The site on the cell division protein ZapA from Bacteroidales posed a problem of mixed chemistry: basic and acidic side chains lay among nonpolar ones, across helices, strands and a short loop. The binder was an antibody Fv, with residues numbered sequentially along each chain. All structures and binding outcomes described here were computed, and none was measured in an assay.

Target sequence: MDNSQTHMADSNKLVIQLRIGSQMHTISVQRSQEEIYRKAAKLINDKLGRYAQTYPNQTIEKYMSISILDFAVQALQLEQVQNTAPFVASMEALTSEIEDTLKKEDD

Starting design: VH: EVQLQESGPSLVKPSQTLSLTCSVTGDSITSGDWSWIRKFPGNKLEYMGYISGSGYTEYHPSLKSRISITRDTSKNQHYLQLSSVTTEDTATYYCANGLLEYWGEGTLVTVSA VL: DIVLTQSPATLSVTPGDSVSLSCRASQSVFQALHWYQQKSHESPRLLIKYVSKLVSGIPSRFSGSGSGTDFTLSINSVETEDFGMYFCQQDLREPWTFGGGTKLEIK

Structure prediction before any mutation:
Amino acid sequence: MDNSQTHMADSNKLVIQLRIGSQMHTISVQRSQEEIYRKAAKLINDKLGRYAQTYPNQTIEKYMSISILDFAVQALQLEQVQNTAPFVASMEALTSEIEDTLKKEDD
Amino acid sequence: EVQLQESGPSLVKPSQTLSLTCSVTGDSITSGDWSWIRKFPGNKLEYMGYISGSGYTEYHPSLKSRISITRDTSKNQHYLQLSSVTTEDTATYYCANGLLEYWGEGTLVTVSA
Amino acid sequence: DIVLTQSPATLSVTPGDSVSLSCRASQSVFQALHWYQQKSHESPRLLIKYVSKLVSGIPSRFSGSGSGTDFTLSINSVETEDFGMYFCQQDLREPWTFGGGTKLEIK
């Protein structure tokens, strides 16, 4: 019977408008996420502008597709780094426990 | 209908802080973004920055060290502060909504000794 | 910064003439280009958003065209109330910028 967490999440939501390319998007975000969403929209628009300057006379759909691909590749690369770091730490901890156990001769 | 009105001193001395108020009626300032724009002598317009409905701000890079946009949601007002002014800051100052659809009447601020 | 260059700086016409005002962007802004009118002692008024979308309440004699870097505001059969300054504005990439304006004046 505790709806406070759900109500707090709803009460912490903001409706903001973001321009991405030639389109305006109205989205609901957590208050804590507002800055990163606004920075992301700016990053996308900067990338679209740079592609259009470097490779003129393409459709906006092509610029969007290349931008999506680039961001998706970056996201997968970041996921690999994050997933590896916890595993390495866990393996080092386990290695230490194994080495300590092997040094004990009376067990 | 959304209406905006600028107010503040029309004369500011060099090195002082320019302070203006934008009073908004017909909508809550927490429901969208609110912008400041200025028009220099010679008809050059400059977008200065905005404050969001949550209080997030973004400023023109050339002004970032001197500008502050703040708000008072209980009064439905937002404020522009521009520090260390010079005569080059003489302009008509406008507030507007985030999409620049509704503009205030503008207020001329002259920076002079 | 994206520079918007408007030409001509001044356009002298007789009521009833049809005119075109140019706005050229230093980099592509796709369709994120808007047009404002400012009459003497008044605030800017949004005429056209997203290149060609006429704002409610603006007379149909105003129209816009273009994309990317080259944009045109057209006024079919200028009326006496149309004299004043016209500005283009882009909001694709920050900082958002305005053109230098075209003054439409009576000949």
């Amino acid at each position: 019977m505790d709806n406070s967490q759900t109500h707090m999440a709803d009460s912490n939501k903001l409706v903001i408008q973001l321009r991405i390319g030639s389109q305006m998007h109205t989205i609901s975000v957590q208050r804590s996420q507002e800055e990163i969403y606004r920075k992301a929209a700016k990053l996308i628009n900067d990338k679209l502008g740079r592609y259009a300057q470097t490779y003129p006379n393409q459709t906006i759909e092509k610029y969007m597709s290349i931008s999506i691909l680039d961001f998706a590749v970056q996201a997968l690369q970041l996921e690999q780094v994050q997933n590896t770091a916890p595993f390495v730490a866990s393996m080092e901890a386990l290695t230490s426990e194994i080495e300590d156990t092997l040094k004990k001769e009376d067990d | 209908e959304v209406q905006l009105q600028e107010s503040g001193p029309s004369l500011v001395k060099p090195s002082q802080t320019l302070s203006l108020t934008c009073s908004v009626t017909g909508d809550s300032i927490t429901s969208g973004d609110w912008s400041w724009i200025r028009k220099f002598p010679g008809n050059k317009l400059e977008y200065m920055g905005y404050i969001s409905g949550s209080g997030y701000t973004e400023y023109h890079p050339s002004l970032k060290s001197r500008i502050s946009i703040t708000r008072d949601t209980s009064k439905n007002q937002h404020y522009l502060q521009l520090s260390s002014v010079t005569t080059e800051d003489t302009a008509t100052y406008y507030c507007a909504n985030g999409l620049l659809e509704y503009w205030g009447e503008g207020t001329l601020v002259t920076v002079s000794a | 910064d994206i520079v918007l260059t408007q030409s001509p700086a001044t356009l002298s016409v007789t009521p009833g003439d049809s005119v075109s005002l140019s706005c050229r962007a230093s980099q592509s802004v796709f369709q994120a280009l808007h047009w404002y009118q400012q009459k003497s002692h008044e605030s800017p008024r949004l005429l056209i958003k997203y290149v060609s979308k006429l704002v409610s309440g603006i007379p149909s004699r105003f129209s816009g065209s273009g994309s990317g870097t080259d944009f045109t505001l057209s006024i079919n059969s200028v009326e006496t109330e149309d004299f004043g300054m016209y500005f283009c504005q882009q909001d694709l990439r920050e900082p958002w910028t305005f053109g230098g304006g075209t003054k439409l004046e009576i000949k």

## Mutant 1

Arginine was placed at heavy-chain Tyr50, which had hydrogen-bonded to target Arg38, and histidine at light-chain Asp91, which had formed a salt bridge with target Arg19. Predicted affinity fell. The new arginine lay near Arg38 and the histidine only rested against Arg19, suggesting poorer charge matching at both sites.

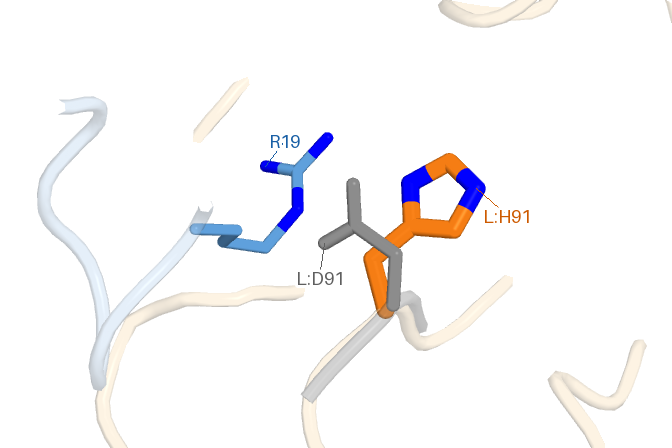
Histidine in place of light-chain Asp91 beside target Arg19, with the old side chain gray, the new one orange and target residues blue. Dashes in these pictures mark polar contacts in a single prediction; the text counts only contacts that most of the models share.

## Mutant 2

Heavy-chain Tyr56, which lay against target Glu34, Glu35 and Arg38, became arginine, and heavy-chain Leu99, against target Met24, became valine. The pair was predicted to weaken binding. The arginine lost Glu35 and brought positive charge near Arg38, while valine scarcely reached Met24; either could have contributed.

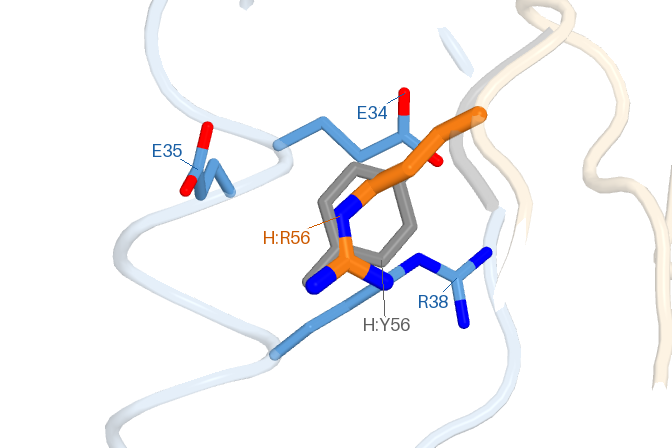
Arginine in place of heavy-chain Tyr56, with target Glu34, Glu35 and Arg38.

## Mutant 3

The same heavy-chain contacts were altered with serine in place of Tyr56 and methionine in place of Leu99. A large predicted loss followed. No reliable complex emerged, so blaming the missing aromatic ring remained conjecture.

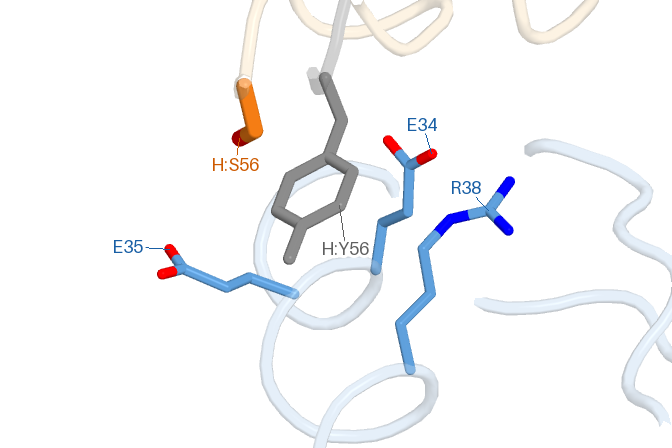
Serine in place of heavy-chain Tyr56, with target Glu34, Glu35 and Arg38.

## Mutant 4

Isoleucine replaced heavy-chain Ser52, a hydrogen-bond partner of target Glu34, and lysine replaced light-chain Arg93, which had paired with target Asp46 near target Arg50. Predicted affinity fell sharply, and the binding geometry was uncertain. Lysine preserved the charge, but isoleucine could not supply serine's hydrogen bond, one possible cause.

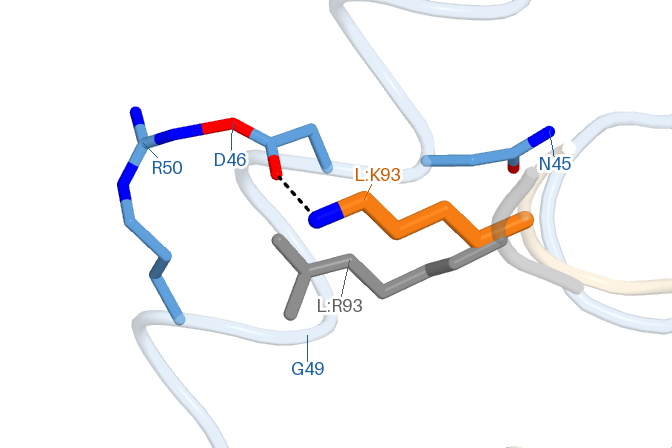
Lysine in place of light-chain Arg93, with target Asn45, Asp46 and Arg50.

## Mutant 5

This mutant had histidine in place of light-chain Gln27, which touched target Gln53, and glutamate in place of light-chain Asp91, the partner of target Arg19. Predicted binding was essentially unchanged, and neither mutation was kept. Both contacts survived, suggesting that either acid could serve Arg19.

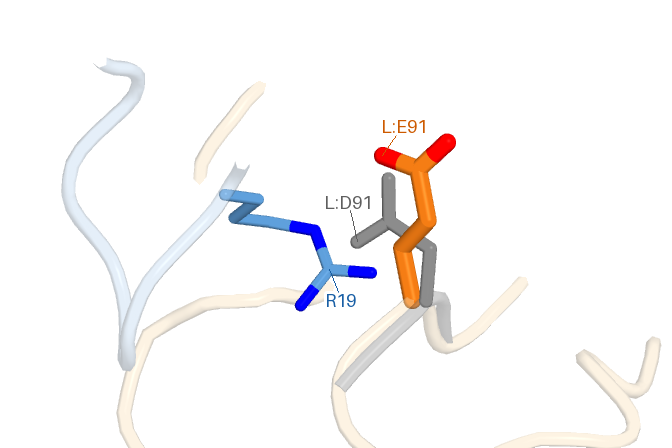
Glutamate in place of light-chain Asp91, with target Arg19.

## Mutant 6

Light-chain Ala32 and Tyr50, both marginal contacts near target Arg19 and Ser22, became tryptophan and aspartate, respectively. Predicted affinity held level, and the starting design was retained. Tryptophan covered target Arg19 and Ser22 through Met24, but aspartate found no stable partner. Light-chain Phe30 lost target Leu48 and Ala52, perhaps offsetting the added packing.

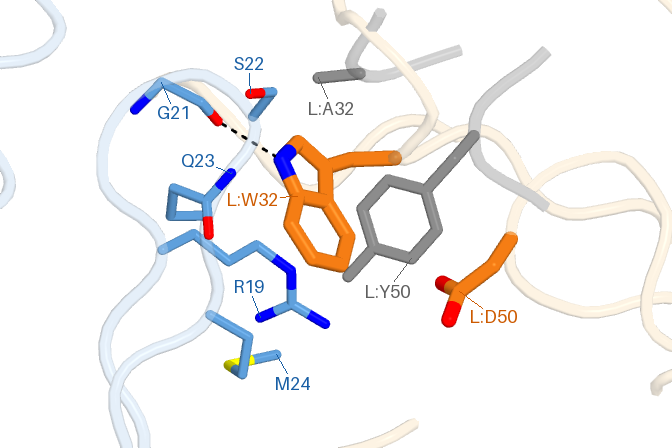
Tryptophan and aspartate in place of light-chain Ala32 and Tyr50, with target Arg19 and Gly21 through Met24.

## Mutant 7

Threonine replaced heavy-chain Tyr56, on target Glu34, Glu35 and Arg38, and serine replaced light-chain Gln27, on target Gln53. These mutations were predicted to impair binding severely. Threonine reached only Glu35, serine disengaged, and heavy-chain Tyr50 lost its bond to Arg38. The tyrosine ring at position 56 had probably helped organize this patch.

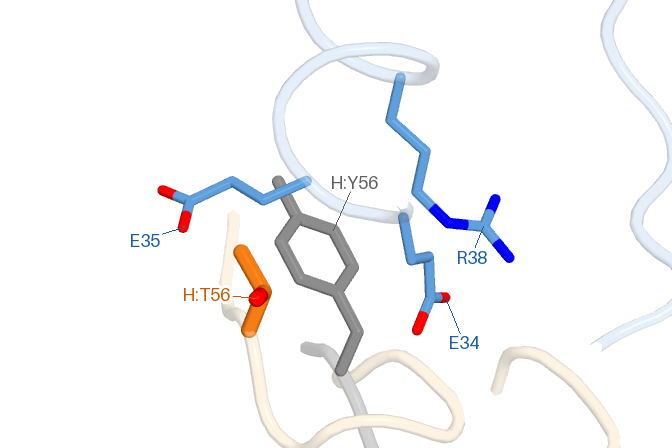
Threonine in place of heavy-chain Tyr56, with target Glu34, Glu35 and Arg38.

## Mutant 8

Methionine took the place of light-chain Tyr50, which grazed the target, and phenylalanine that of light-chain Leu92, which contacted target Gly21 and Asn45. Predicted affinity rose, making this the best design so far. Phenylalanine kept those contacts and extended to target Leu48 and Gly49, where the absence of a side chain plausibly left room for a ring. Methionine settled against target Arg19 and Ser22, so either mutation could have helped.

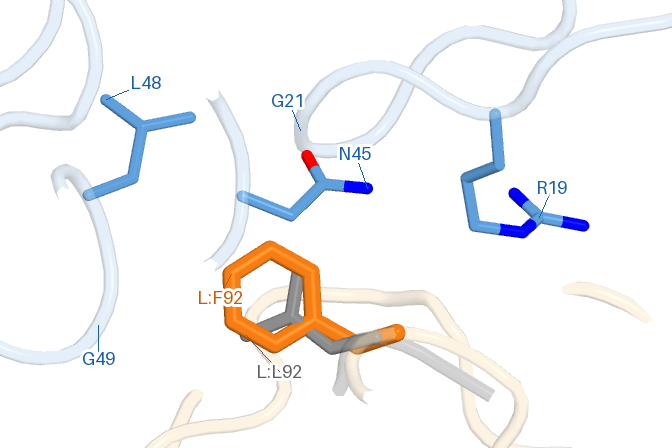
Phenylalanine in place of light-chain Leu92, with target Gly21, Asn45, Leu48 and Gly49.

## Mutant 9

In that design, glutamate replaced light-chain Gln31, whose backbone bonded to target Ser22, and glutamine replaced the new light-chain Met50, against target Arg19 and Ser22. The result was a predicted gain, and both mutations were carried forward. Glutamate kept the backbone bond and packed against Ser22. The glutamine and light-chain His34 both hydrogen-bonded to Arg19, probably satisfying its polar tip better than methionine had allowed.

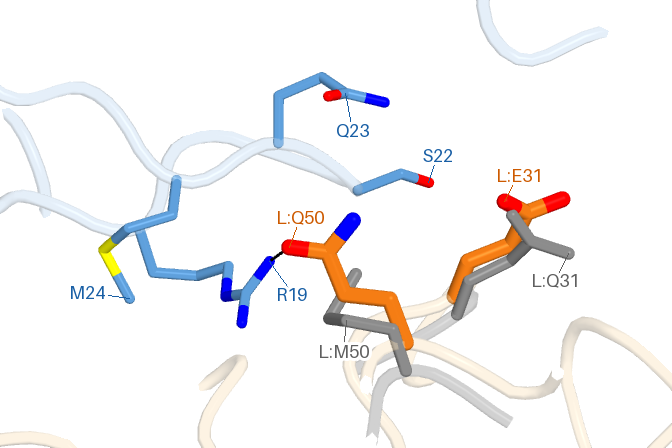
Glutamine and glutamate in place of light-chain Met50 and Gln31, with target Arg19 and Ser22.

## Mutant 10

Heavy-chain Asp33 and light-chain Asp91, salt-bridged to target Arg38 and Arg19, became leucine and tyrosine, respectively. Predicted affinity dropped far below that of mutant 9. Both replacements packed against the arginines, but neither could balance their charge, and new backbone hydrogen bonds apparently failed to compensate.

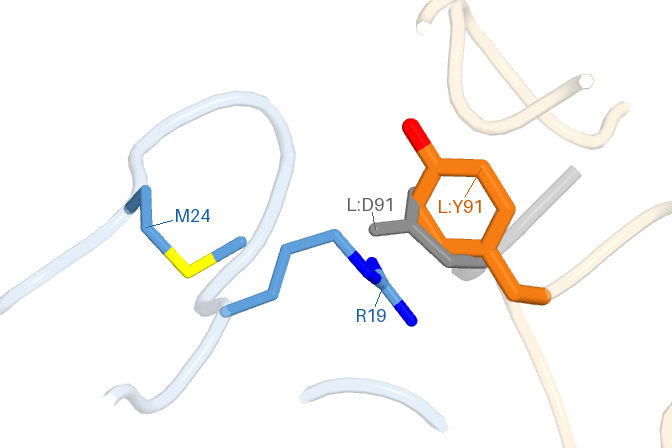
Tyrosine in place of light-chain Asp91, with target Arg19 and Met24.

## Mutant 11

Glutamate was introduced at heavy-chain Asp33, the partner of target Arg38, and threonine at light-chain Arg93, which engaged target Asn45 and Asp46. The combination was predicted to weaken binding. Glutamate preserved its salt bridge whereas threonine made no lasting contact, pointing tentatively to the lost pairing with Asp46.

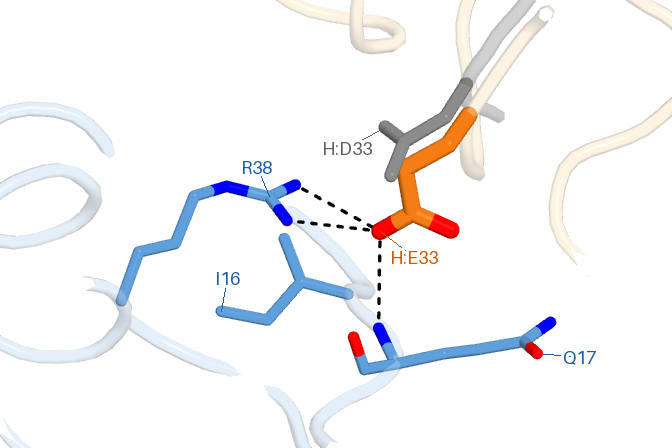
Glutamate in place of heavy-chain Asp33, with target Gln17 and Arg38.

## Mutant 12

Serine replaced heavy-chain Tyr50 and isoleucine replaced heavy-chain Ser52, residues that had hydrogen-bonded to target Arg38 and Glu34, respectively. The predicted loss was large. Isoleucine touched Arg38, but both bonds vanished, along with the salt bridge from heavy-chain Asp33, suggesting an interdependent polar network.

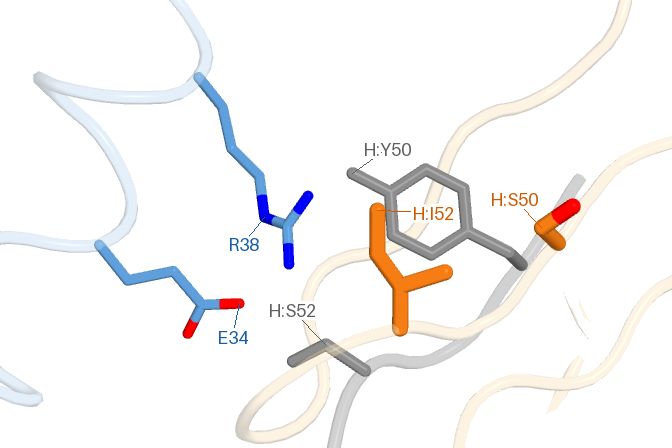
Serine and isoleucine in place of heavy-chain Tyr50 and Ser52, with target Glu34 and Arg38.

## Mutant 13

Arginine in place of heavy-chain Tyr50, against target Arg38, was combined with tyrosine in place of light-chain Phe92, against target Gly21, Asn45, Leu48 and Gly49. Predicted affinity fell steeply. The arginine again faced a like charge, a probable penalty. The tyrosine traded packing on Leu48 and Gly49 for hydrogen bonds to the helix backbone, and two light-chain bonds to target Arg19 disappeared.

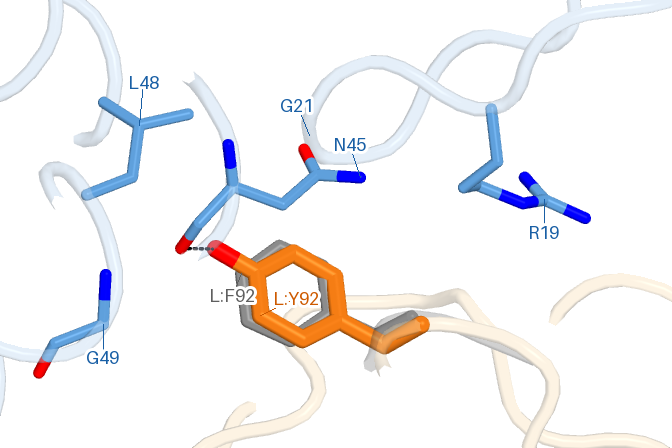
Tyrosine in place of light-chain Phe92, with target Asn45, Leu48 and Gly49.

## Mutant 14

Light-chain Glu31, on target Ser22, became leucine, and light-chain Arg93, on target Asn45 and Asp46, became glycine. This was predicted to impair binding. Leucine retained the Ser22 contacts while glycine offered none of its own, making the missing arginine the likelier cause.

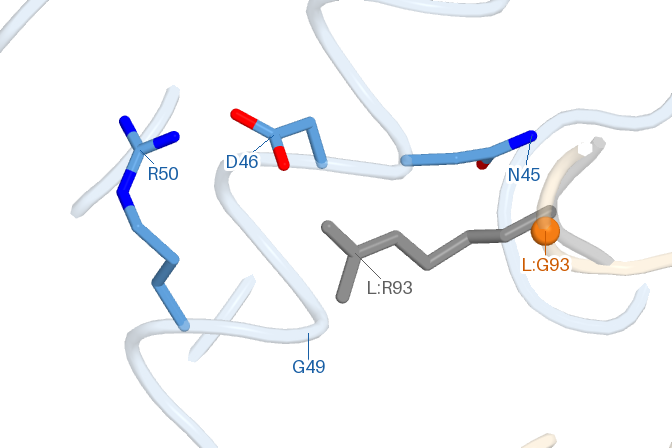
Glycine in place of light-chain Arg93, with target Asn45 and Asp46.

## Mutant 15

Valine replaced heavy-chain Ser31, at the fringe of target Val15, and lysine replaced light-chain Phe30, which nestled against target Leu48, Ile60 and Tyr63. Binding was predicted to weaken greatly, and the complex could not be modelled with confidence. A charge in that nonpolar patch was a plausible liability.

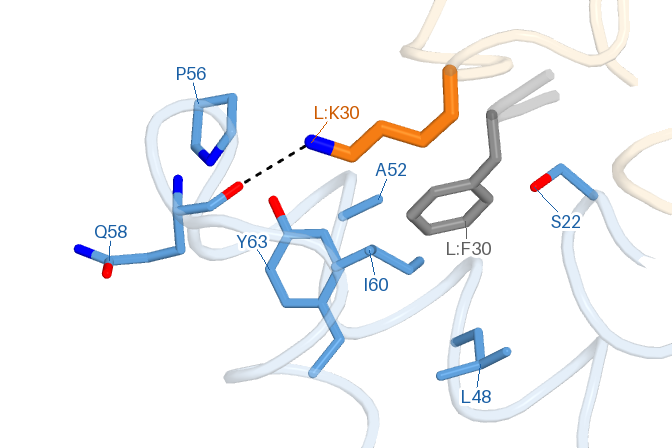
Lysine in place of light-chain Phe30, with target Leu48, Ile60 and Tyr63.

## Mutant 16

Tyrosines replaced light-chain Phe30, in the same nonpolar patch, and light-chain Glu31, on target Ser22. Predicted affinity fell. Both rings gained contacts, including a hydrogen bond from position 30 to the target Leu48 backbone, while light-chain Gln50 lost its bond to target Arg19. These changes did not clearly explain the result.

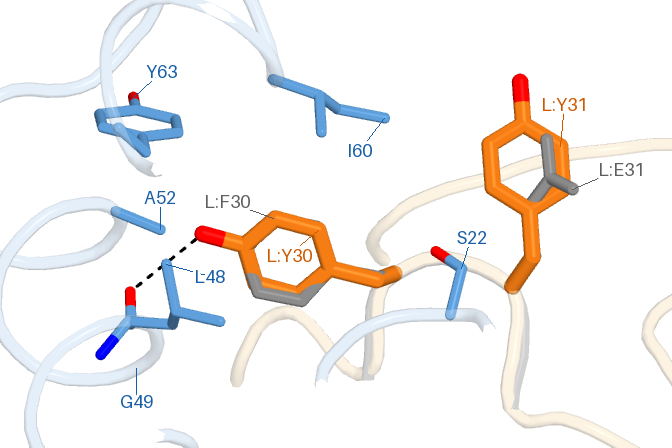
Tyrosines in place of light-chain Phe30 and Glu31, with target Ser22, Leu48, Ile60 and Tyr63.

## Mutant 17

Proline replaced heavy-chain Tyr50, against target Arg38, and glycine replaced heavy-chain Leu99, against target Gln17 and Met24. A predicted loss resulted. Neither new residue maintained contact with the target, presumably because both were too short.

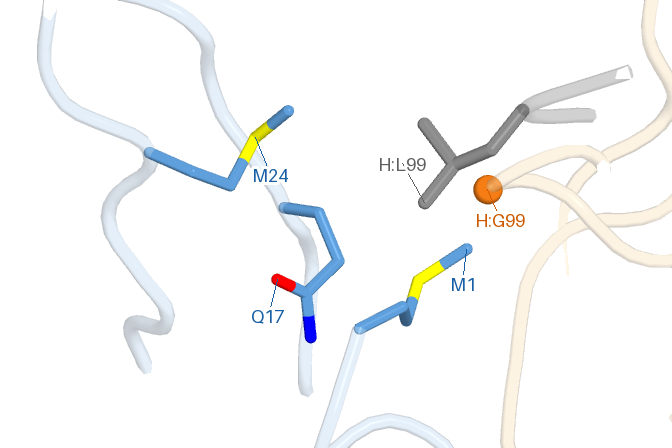
Glycine in place of heavy-chain Leu99, with target Gln17 and Met24.

## The resulting design

Mutant 9 was the best design overall, with a confidently modelled interface and predicted binding far stronger than at the start. It carried glutamate, glutamine and phenylalanine in place of the original light-chain Gln31, Tyr50 and Leu92, respectively.

Final design: VH: EVQLQESGPSLVKPSQTLSLTCSVTGDSITSGDWSWIRKFPGNKLEYMGYISGSGYTEYHPSLKSRISITRDTSKNQHYLQLSSVTTEDTATYYCANGLLEYWGEGTLVTVSA VL: DIVLTQSPATLSVTPGDSVSLSCRASQSVFEALHWYQQKSHESPRLLIKQVSKLVSGIPSRFSGSGSGTDFTLSINSVETEDFGMYFCQQDFREPWTFGGGTKLEIK

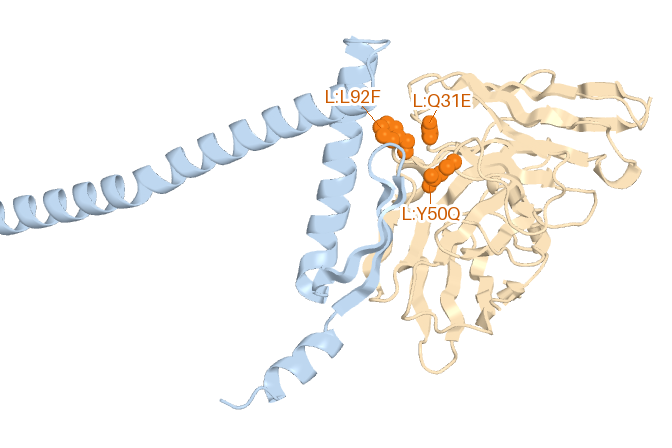
The final complex, with the target pale blue, the binder pale orange and side chains differing from the start as orange spheres.

Because mutations came in pairs, individual preferences remained inferences. The predictions favored surrounding each of two target arginines with an acid and neutral hydrogen-bonding partners: heavy-chain Asp33 and Tyr50 for Arg38, flanked by the ring of Tyr56, and an acid at light-chain position 91 with His34 and Gln50 for Arg19. Small hydroxyl side chains at heavy-chain positions 52 and 54 suited target Glu34. Light-chain Arg93 complemented target Asp46, and heavy-chain Glu58 and light-chain Glu94 paired with target Lys42. Phenylalanines at light-chain positions 30 and 92 suited the surface around target Leu48, as heavy-chain Leu99 suited target Met24.

The predictions disfavored designs that put positive charge beside Arg38, removed the acids facing either arginine, shortened the two heavy-chain tyrosines or light-chain Arg93, or introduced polar groups in place of the two phenylalanines.